# Shaping a minibinder for a DUF1844 protein

A glycine, the one residue with no side chain, sits amid a helical face of the DUF1844 domain-containing protein from Desulfurella. That face is our target, and a 94-residue helical minibinder is our starting point. Every structure and binding effect here, however plausible, is computed rather than measured.

Target sequence: MTFEEFILSVAGGAYVQLGIVEDPFDNTKKIDLDMAKASIELLEMLKEKTKNNLTKDEQDLIDSIIYDLNEKYNEKQNKQVRQ

Starting binder: SLAELAEELDEAYRELVKEVSKKPEYIGEVIEPVVLYDHIQTGLPIFAVGKKLAAAGLLSEEEKKELEELEKQLEEDAKEAIAEIKKLIEMLKQ

The predicted pose of the binder on its target:
């Protein structure tokens, strides 16, 4: 298991918890913002702990994942607030 | 066979991860195969243990049937994942 494979696996879980990808166990979309936030915080912690130790590709990938997940999280959170 | 599909899937997945790492702006395009791959990876060891239990005579006829159904589901999921991954690799290499 490489670093890229690991962070993609964590991201996949977050995308499922944001309701963007179906849960493969029951083929439903569900939103769990607390679990999604926990996954994003894990990725941010990994980024900090690996600071100055990643290849360019590894750094670009984790940065892109965190950026996209935060955007999606904010979109889902804003929809709940307007309700 | 499932073993051959699992090996092909692992090879394709490693290549997909390599290609998307070079073009991380495409992360949204590859996330569904990532989720499917992880799902398959949770099922493969369950199947492997089930095969050992069957060989030891420890499964009922109903449990053997459930094991056969798991095998078919894993093969179907692996075929789907391989097809999607190869299509995405082609897109990413353009």
């Amino acid at each position: 298991m490489t670093f890229e494979e690991f962070i993609l696996s964590v991201a996949g879980g977050a995308y499922v918890q944001l309701g963007i990808v179906e849960d493969p166990f029951d083929n439903t979309k569900k939103i769990d913002l607390d679990m999604a936030k926990a996954s994003i915080e894990l990725l941010e912690m990994l980024k900090e702990k690996t600071k100055n130790n990643l290849t360019k590709d590894e750094q670009d990938l984790i940065d892109s994942i965190i950026y996209d997940l935060n955007e999606k999280y904010n979109e889902k959170q804003n929809k709940q607030v307007r309700q | 066979s499932l073993a051959e599909l699992a090996e092909e899937l692992d090879e394709a997945y490693r290549e997909l991860v390599k290609e998307v790492s070079k073009k991380p702006e495409y992360i949204g395009e590859v996330i569904e195969p990532v989720v499917l791959y992880d799902h398959i990876q949770t099922g493969l060891p369950i199947f492997a243990v089930g095969k050992k239990l069957a060989a030891a005579g420890l499964l009922s006829e109903e449990e053997k049937k459930e094991l056969e159904e798991l095998e078919k589901q894993l093969e179907e999921d692996a075929k789907e994942a391989i097809a999607e991954i190869k299509k995405l690799i082609e897109m990413l290499k353009q």

In the starting model, the binder's second helix runs across target Leu8, Gly12, Tyr15 and Val16 toward a loop carrying Val21, Pro24 and Phe25. Its first helix meets target Glu4, Glu5 and Leu8.

Each mutant is built on, and compared with, the best design so far, called the parent sequence. Swapped residues always belong to the binder, and the residues they touch belong to the target.

## Mutant 1: p.Val20Leu + p.Ser21Ala + p.His39Tyr

Val20 grazes Leu8 and Leu61, Ser21 grazes Glu4, Asp57 and Leu61, and His39 rests on Pro24 and Phe25. The mutant is predicted to be on par with the parent sequence, which stays.

Leu20 sits more snugly on both leucines, Ala21 brushes only Asp57, and Tyr39 keeps the histidine's partners. Binder Ile27 loses target Leu8, so gains and losses may cancel.

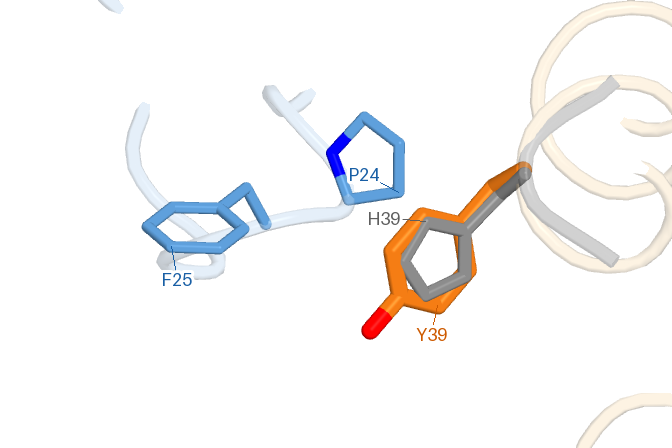
p.His39Tyr beside target Pro24 and Phe25, with the old side chain gray, the new one orange and target residues blue. These views use one predicted model apiece and draw its polar contacts as dashes; some don't hold up in repeat predictions, and the text doesn't count them.

## Mutant 2: p.Ser21Asp + p.Glu32Gln + p.Val34Leu

Ser21 lies near Glu4 and Asp57, Glu32 leans on Val21, and Val34 covers Leu8. These swaps appear to compromise predicted binding severely.

Gln32 and Leu34 keep their partners, but Asp21 presses its negative charge against Glu4 and Asp57. Repulsion is the likeliest culprit, despite a new salt bridge from binder Arg14 to target Glu5.

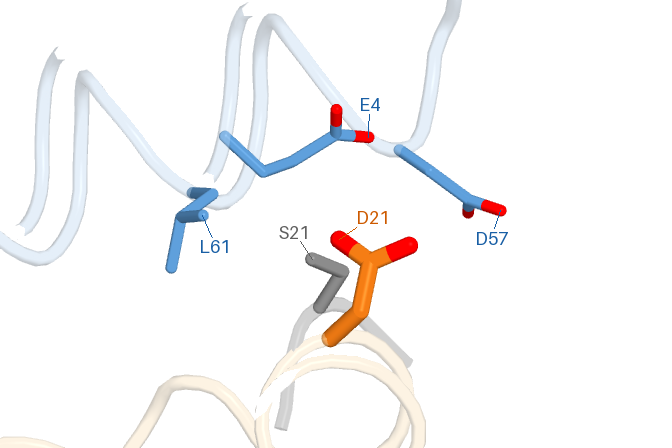
p.Ser21Asp with target Glu4, Asp57 and Leu61.

## Mutant 3: p.Val17His + p.Ser21Tyr + p.Pro24Lys

Val17 nestles against Glu4, Glu5 and Leu8, Ser21 makes only glancing contact, and Pro24 meets Asp60, Leu61 and Ser64. Predicted affinity takes a large loss.

The model cannot place this binder reliably. Three larger side chains may crowd the interface, but none can be singled out.

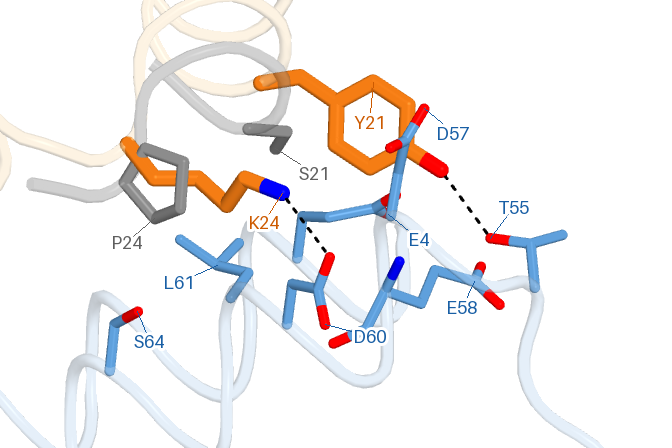
p.Pro24Lys and p.Ser21Tyr near target Glu4, Asp57, Asp60, Leu61 and Ser64.

## Mutant 4: p.Ile27Leu + p.Pro33Ala + p.Leu58Glu

Ile27 touches Leu8, Ile65 and Asp68, while Pro33 and Leu58 have no lasting partners. The result is tighter predicted binding, and all three swaps enter the parent sequence.

Leu27 keeps only Ile65 and the other two remain unengaged, so contacts do not explain the gain. Replacing a proline within a helix may steady the binder, though that swap is never tested alone.

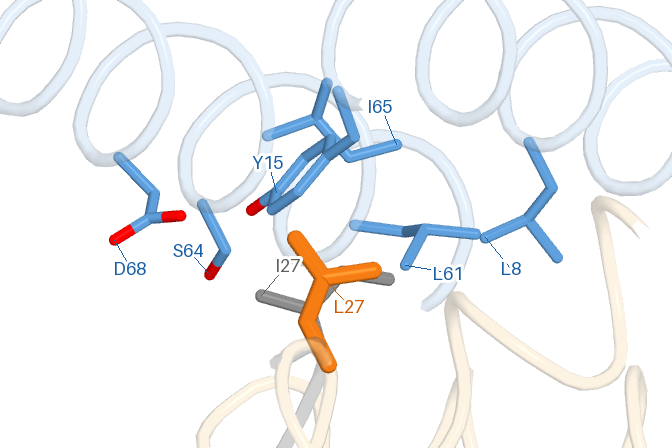
p.Ile27Leu among target Leu8, Ile65, Asp68 and their neighbors.

## Mutant 5: p.Val17Asn + p.Leu27Trp + p.His39Ile

Val17 touches Glu4, Glu5 and Leu8, Leu27 touches Ile65, and His39 touches Pro24 and Phe25. This mutant is predicted to bind far less strongly.

No dependable complex emerges. A polar amide, a bulky indole and a lost ring disturb three separate patches, and any could be responsible.

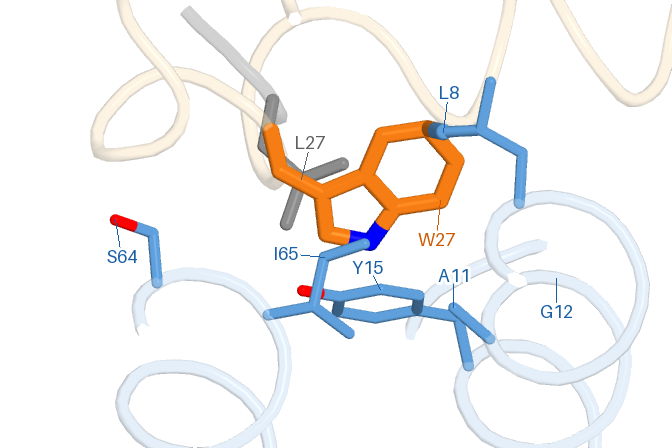
p.Leu27Trp with target Leu8, Tyr15, Ser64 and Ile65.

## Mutant 6: p.Ser21Arg + p.Val34Ala + p.Val35Leu

Ser21 skims Asp57, Val34 covers Leu8, and Val35 fits among Gly12, Val16, Val21 and Pro24. This is expected to be a poorer binder than the parent sequence.

Arg21 forms a salt bridge with Asp57 and Ala34 still reaches Leu8, but Leu35 loses Val21. Binder Pro24 also leaves its partners. The charge pair may be too little to offset a changed hydrophobic fit.

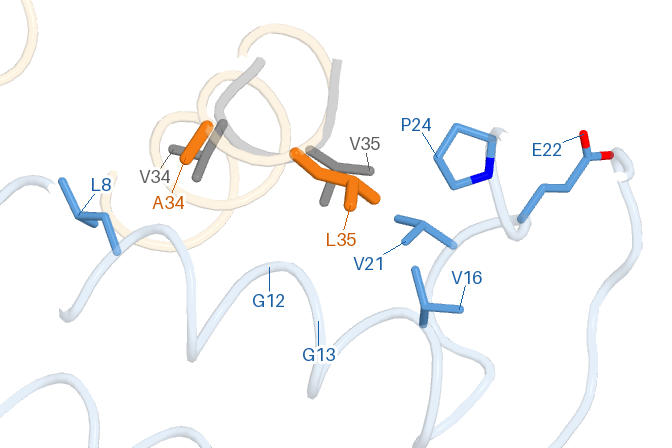
p.Val35Leu and p.Val34Ala over target Leu8, Gly12, Val16, Val21 and Pro24.

## Mutant 7: p.Ile31Asp + p.Val34Thr + p.His39Lys

Ile31 lies over Ala11, Gly12 and Tyr15, with Val34 on Leu8 and His39 on Pro24 and Phe25. In the model, these swaps appear to undermine binding badly.

The binder's placement becomes uncertain. All three put polar or charged groups against nonpolar surface, where shedding water is presumably costly.

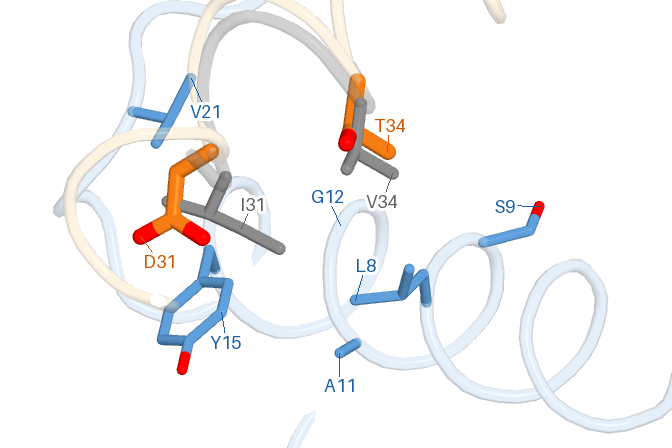
p.Ile31Asp and p.Val34Thr facing target Leu8, Ala11, Gly12 and Tyr15.

## Mutant 8: p.Val20Gln + p.Lys22Leu + p.Ile31Phe

Val20 brushes Leu8 and Leu61, Lys22 brushes Asp57, and Ile31 covers Ala11, Gly12 and Tyr15. Predicted affinity falls.

Gln20 only skims Leu61, Leu22 finds Leu61 and Ile65, and Phe31 adds Leu8. Yet binder Val17 loses target Glu4, and binder Pro24 loses target Asp60 and Leu61. The new packing may shift the binder into a less favorable position.

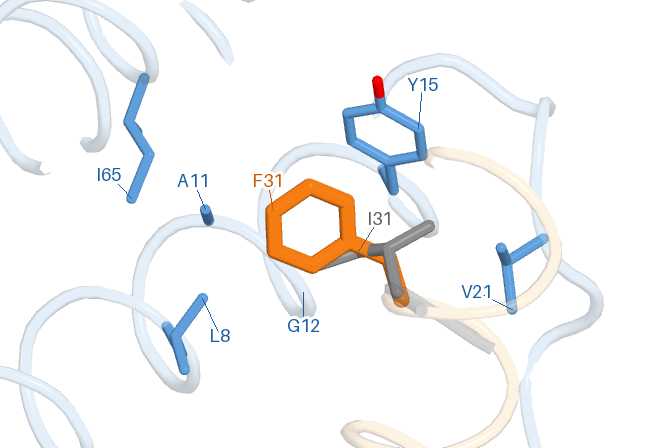
p.Ile31Phe against target Leu8, Ala11, Gly12 and Tyr15.

## Mutant 9: p.Arg14Ser + p.Val49Lys + p.Ala78Ser

Arg14 just reaches Glu5, while Val49 and Ala78 have no steady hold on the target. These swaps produce tighter modelled binding, and all are carried forward.

Ser14 still grazes Glu5 and the others gain no partner, so the contacts offer no explanation.

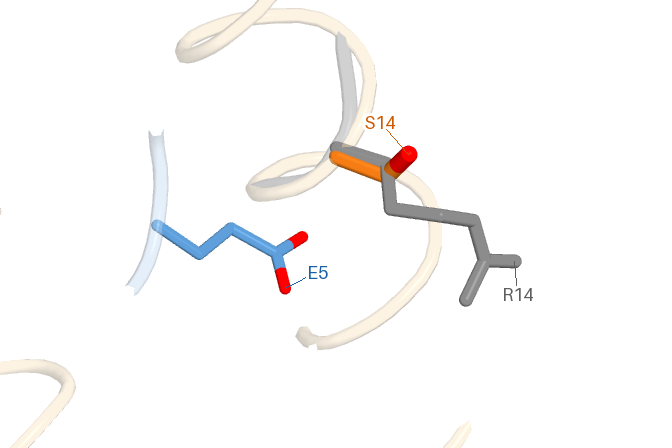
p.Arg14Ser next to target Glu5.

## Mutant 10: p.Glu84Ile

Glu84, in the third helix, lies away from the target. The mutant is predicted to bind more strongly, and it becomes the parent sequence.

Ile84 touches no target residue either, but the interface shifts. Binder Val20 gains target Leu61, binder Leu27 gains target Ser64, and binder Glu32 gains target Tyr15, while binder Pro24 lets go. The effect is presumably indirect, perhaps through the packing of the binder's own helices.

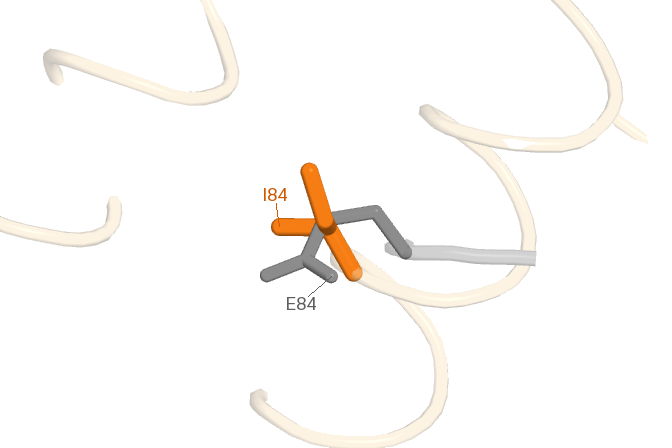
p.Glu84Ile, with no target residue close enough to draw.

## Mutant 11: p.Ile31Asn

Ile31 now rests on Ala11 and Tyr15. The swap is expected to make a poorer binder.

Asn31 keeps only Tyr15, and the contacts gained with Ile84 disappear as binder Pro24 returns to target Asp60 and Leu61. Asparagine is not much smaller than isoleucine, which suggests this spot prefers a nonpolar side chain.

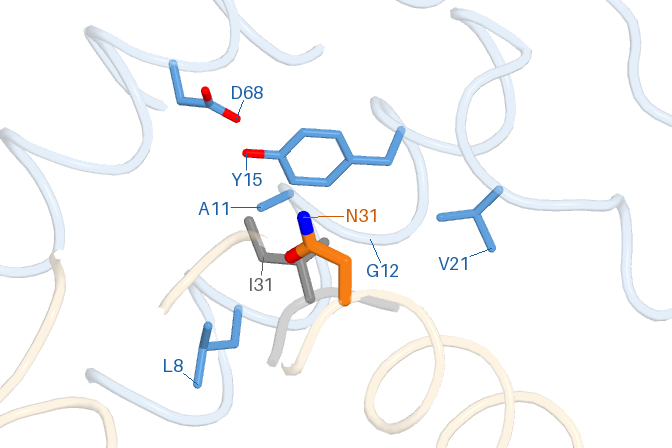
p.Ile31Asn near target Ala11, Gly12 and Tyr15.

## Mutant 12: p.Glu11Asp + p.Leu27Ser + p.Gly28Ala

Glu11 has no regular partner, Leu27 sits on Ser64 and Ile65, and Gly28 skims Tyr15. Together, the swaps appear to compromise predicted binding.

Asp11 stays unengaged, Ala28 brushes Tyr15 and Asp68, and Ser27 only grazes Leu61, Ser64 and Ile65. Binder Ile31 also loses target Ala11. A new backbone hydrogen bond from binder Pro24 to target Ser64 seemingly cannot replace the lost packing.

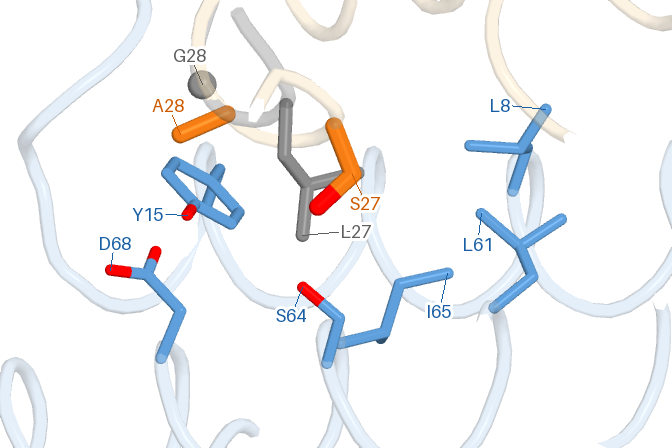
p.Leu27Ser and p.Gly28Ala beside target Tyr15, Ser64, Ile65 and Asp68.

## Mutant 13: p.Asp38Tyr

Asp38 accepts a hydrogen bond from Ser9. The swap brings a loss of predicted affinity.

Tyr38 lies against Ser9 without bonding to it. With no other contact changing, the hydrogen bond looks more valuable than a ring's extra surface.

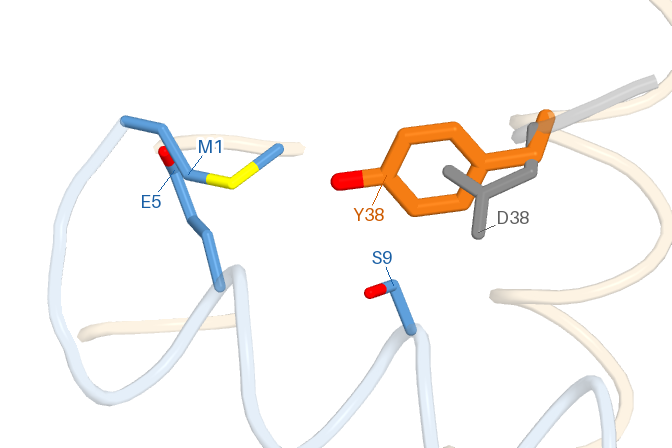
p.Asp38Tyr with target Met1, Glu5 and Ser9.

## Mutant 14: p.Tyr13Phe + p.Leu27Asn + p.Asp38Leu

Tyr13 leans on Glu5, Leu27 on Ser64 and Ile65, and Asp38 bonds to Ser9. What these swaps produce is much weaker predicted binding.

Phe13 keeps Glu5, but Asn27 loses its grip on the target and Leu38 cannot hydrogen-bond to Ser9 through its side chain. Both losses plausibly contribute.

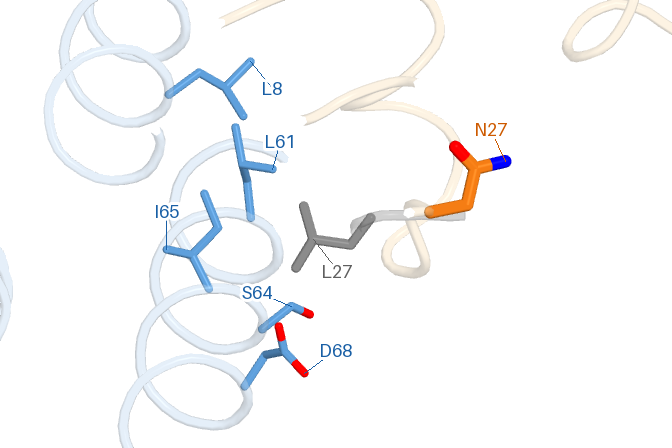
p.Leu27Asn near target Leu61, Ser64 and Ile65.

## Mutant 15: p.Val17Asn

Val17 fits against Glu5 and Leu8. This mutant is predicted to bind less strongly.

Asn17 merely brushes Glu4, Glu5 and Leu8. Despite the acidic neighbors, the position seems to need nonpolar packing, which may also explain part of mutant 5's decline.

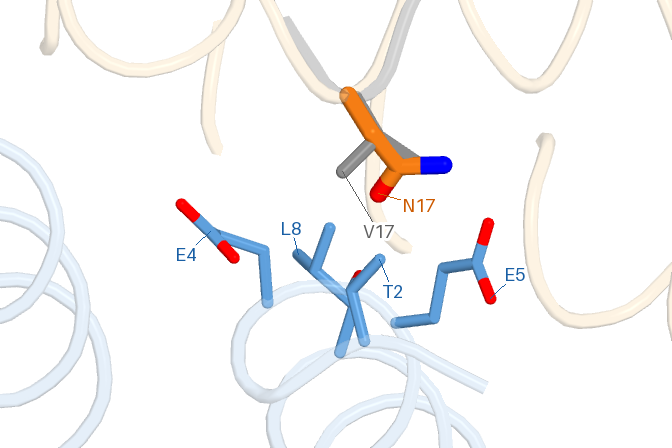
p.Val17Asn by target Glu4, Glu5 and Leu8.

## Mutant 16: p.Leu27Arg + p.Val34Ile + p.Val35Thr

Leu27 touches Ser64 and Ile65, Val34 touches Leu8, and Val35 spans Gly12, Val16, Val21 and Pro24. This is expected to be a far poorer binder than the parent sequence.

Arg27 meets Leu61 and hydrogen-bonds to Ser64 but abandons Ile65. Ile34 keeps Leu8, while Thr35 loses Val16 and Pro24. Making two hydrophobic anchors polar is the probable cost.

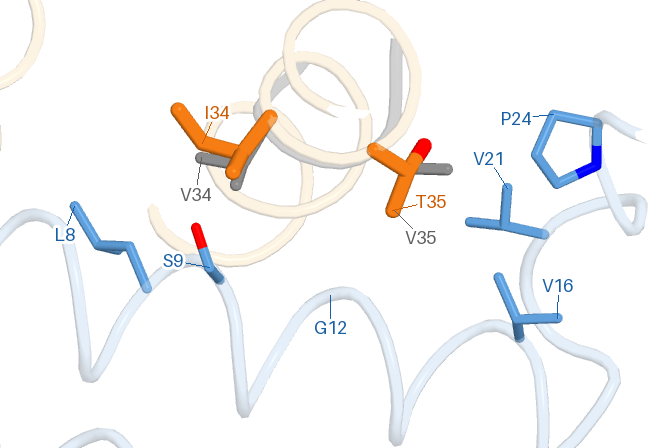
p.Val35Thr and p.Val34Ile over target Leu8, Gly12, Val16, Val21 and Pro24.

## What this target wants

The best design is mutant 10, carrying p.Arg14Ser + p.Ile27Leu + p.Pro33Ala + p.Val49Lys + p.Leu58Glu + p.Ala78Ser + p.Glu84Ile. It is predicted to bind far better than the start, with a confidently modelled interface.

Final binder: SLAELAEELDEAYSELVKEVSKKPEYLGEVIEAVVLYDHIQTGLPIFAKGKKLAAAGELSEEEKKELEELEKQLEEDSKEAIAIIKKLIEMLKQ

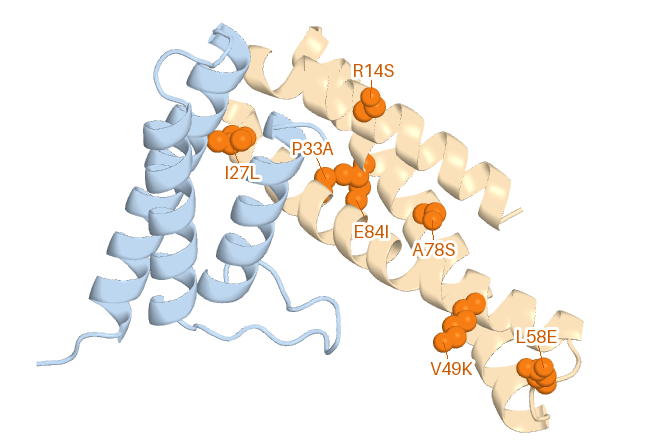
The final complex, with the target pale blue, the binder pale orange and changed side chains as orange spheres.

The predictions favor modestly sized aliphatic side chains at the center: binder Val17 and Val34 on target Leu8, Leu27 on Ile65, Ile31 on Ala11 and Tyr15, and Val35 over Gly12, Val16, Val21 and Pro24. Around them, they favor binder Asp38 hydrogen-bonded to target Ser9 and a ring at binder position 39 against target Pro24 and Phe25. Single swaps support positions 17, 31 and 38, while the rest are inferred from combinations.

Most retained swaps lie outside the interface, so the binder's own fold deserves attention too. The predictions argue against polar or much bulkier residues at the hydrophobic anchors, giving up the bond to target Ser9, and placing an acid at binder position 21, beside target Glu4 and Asp57.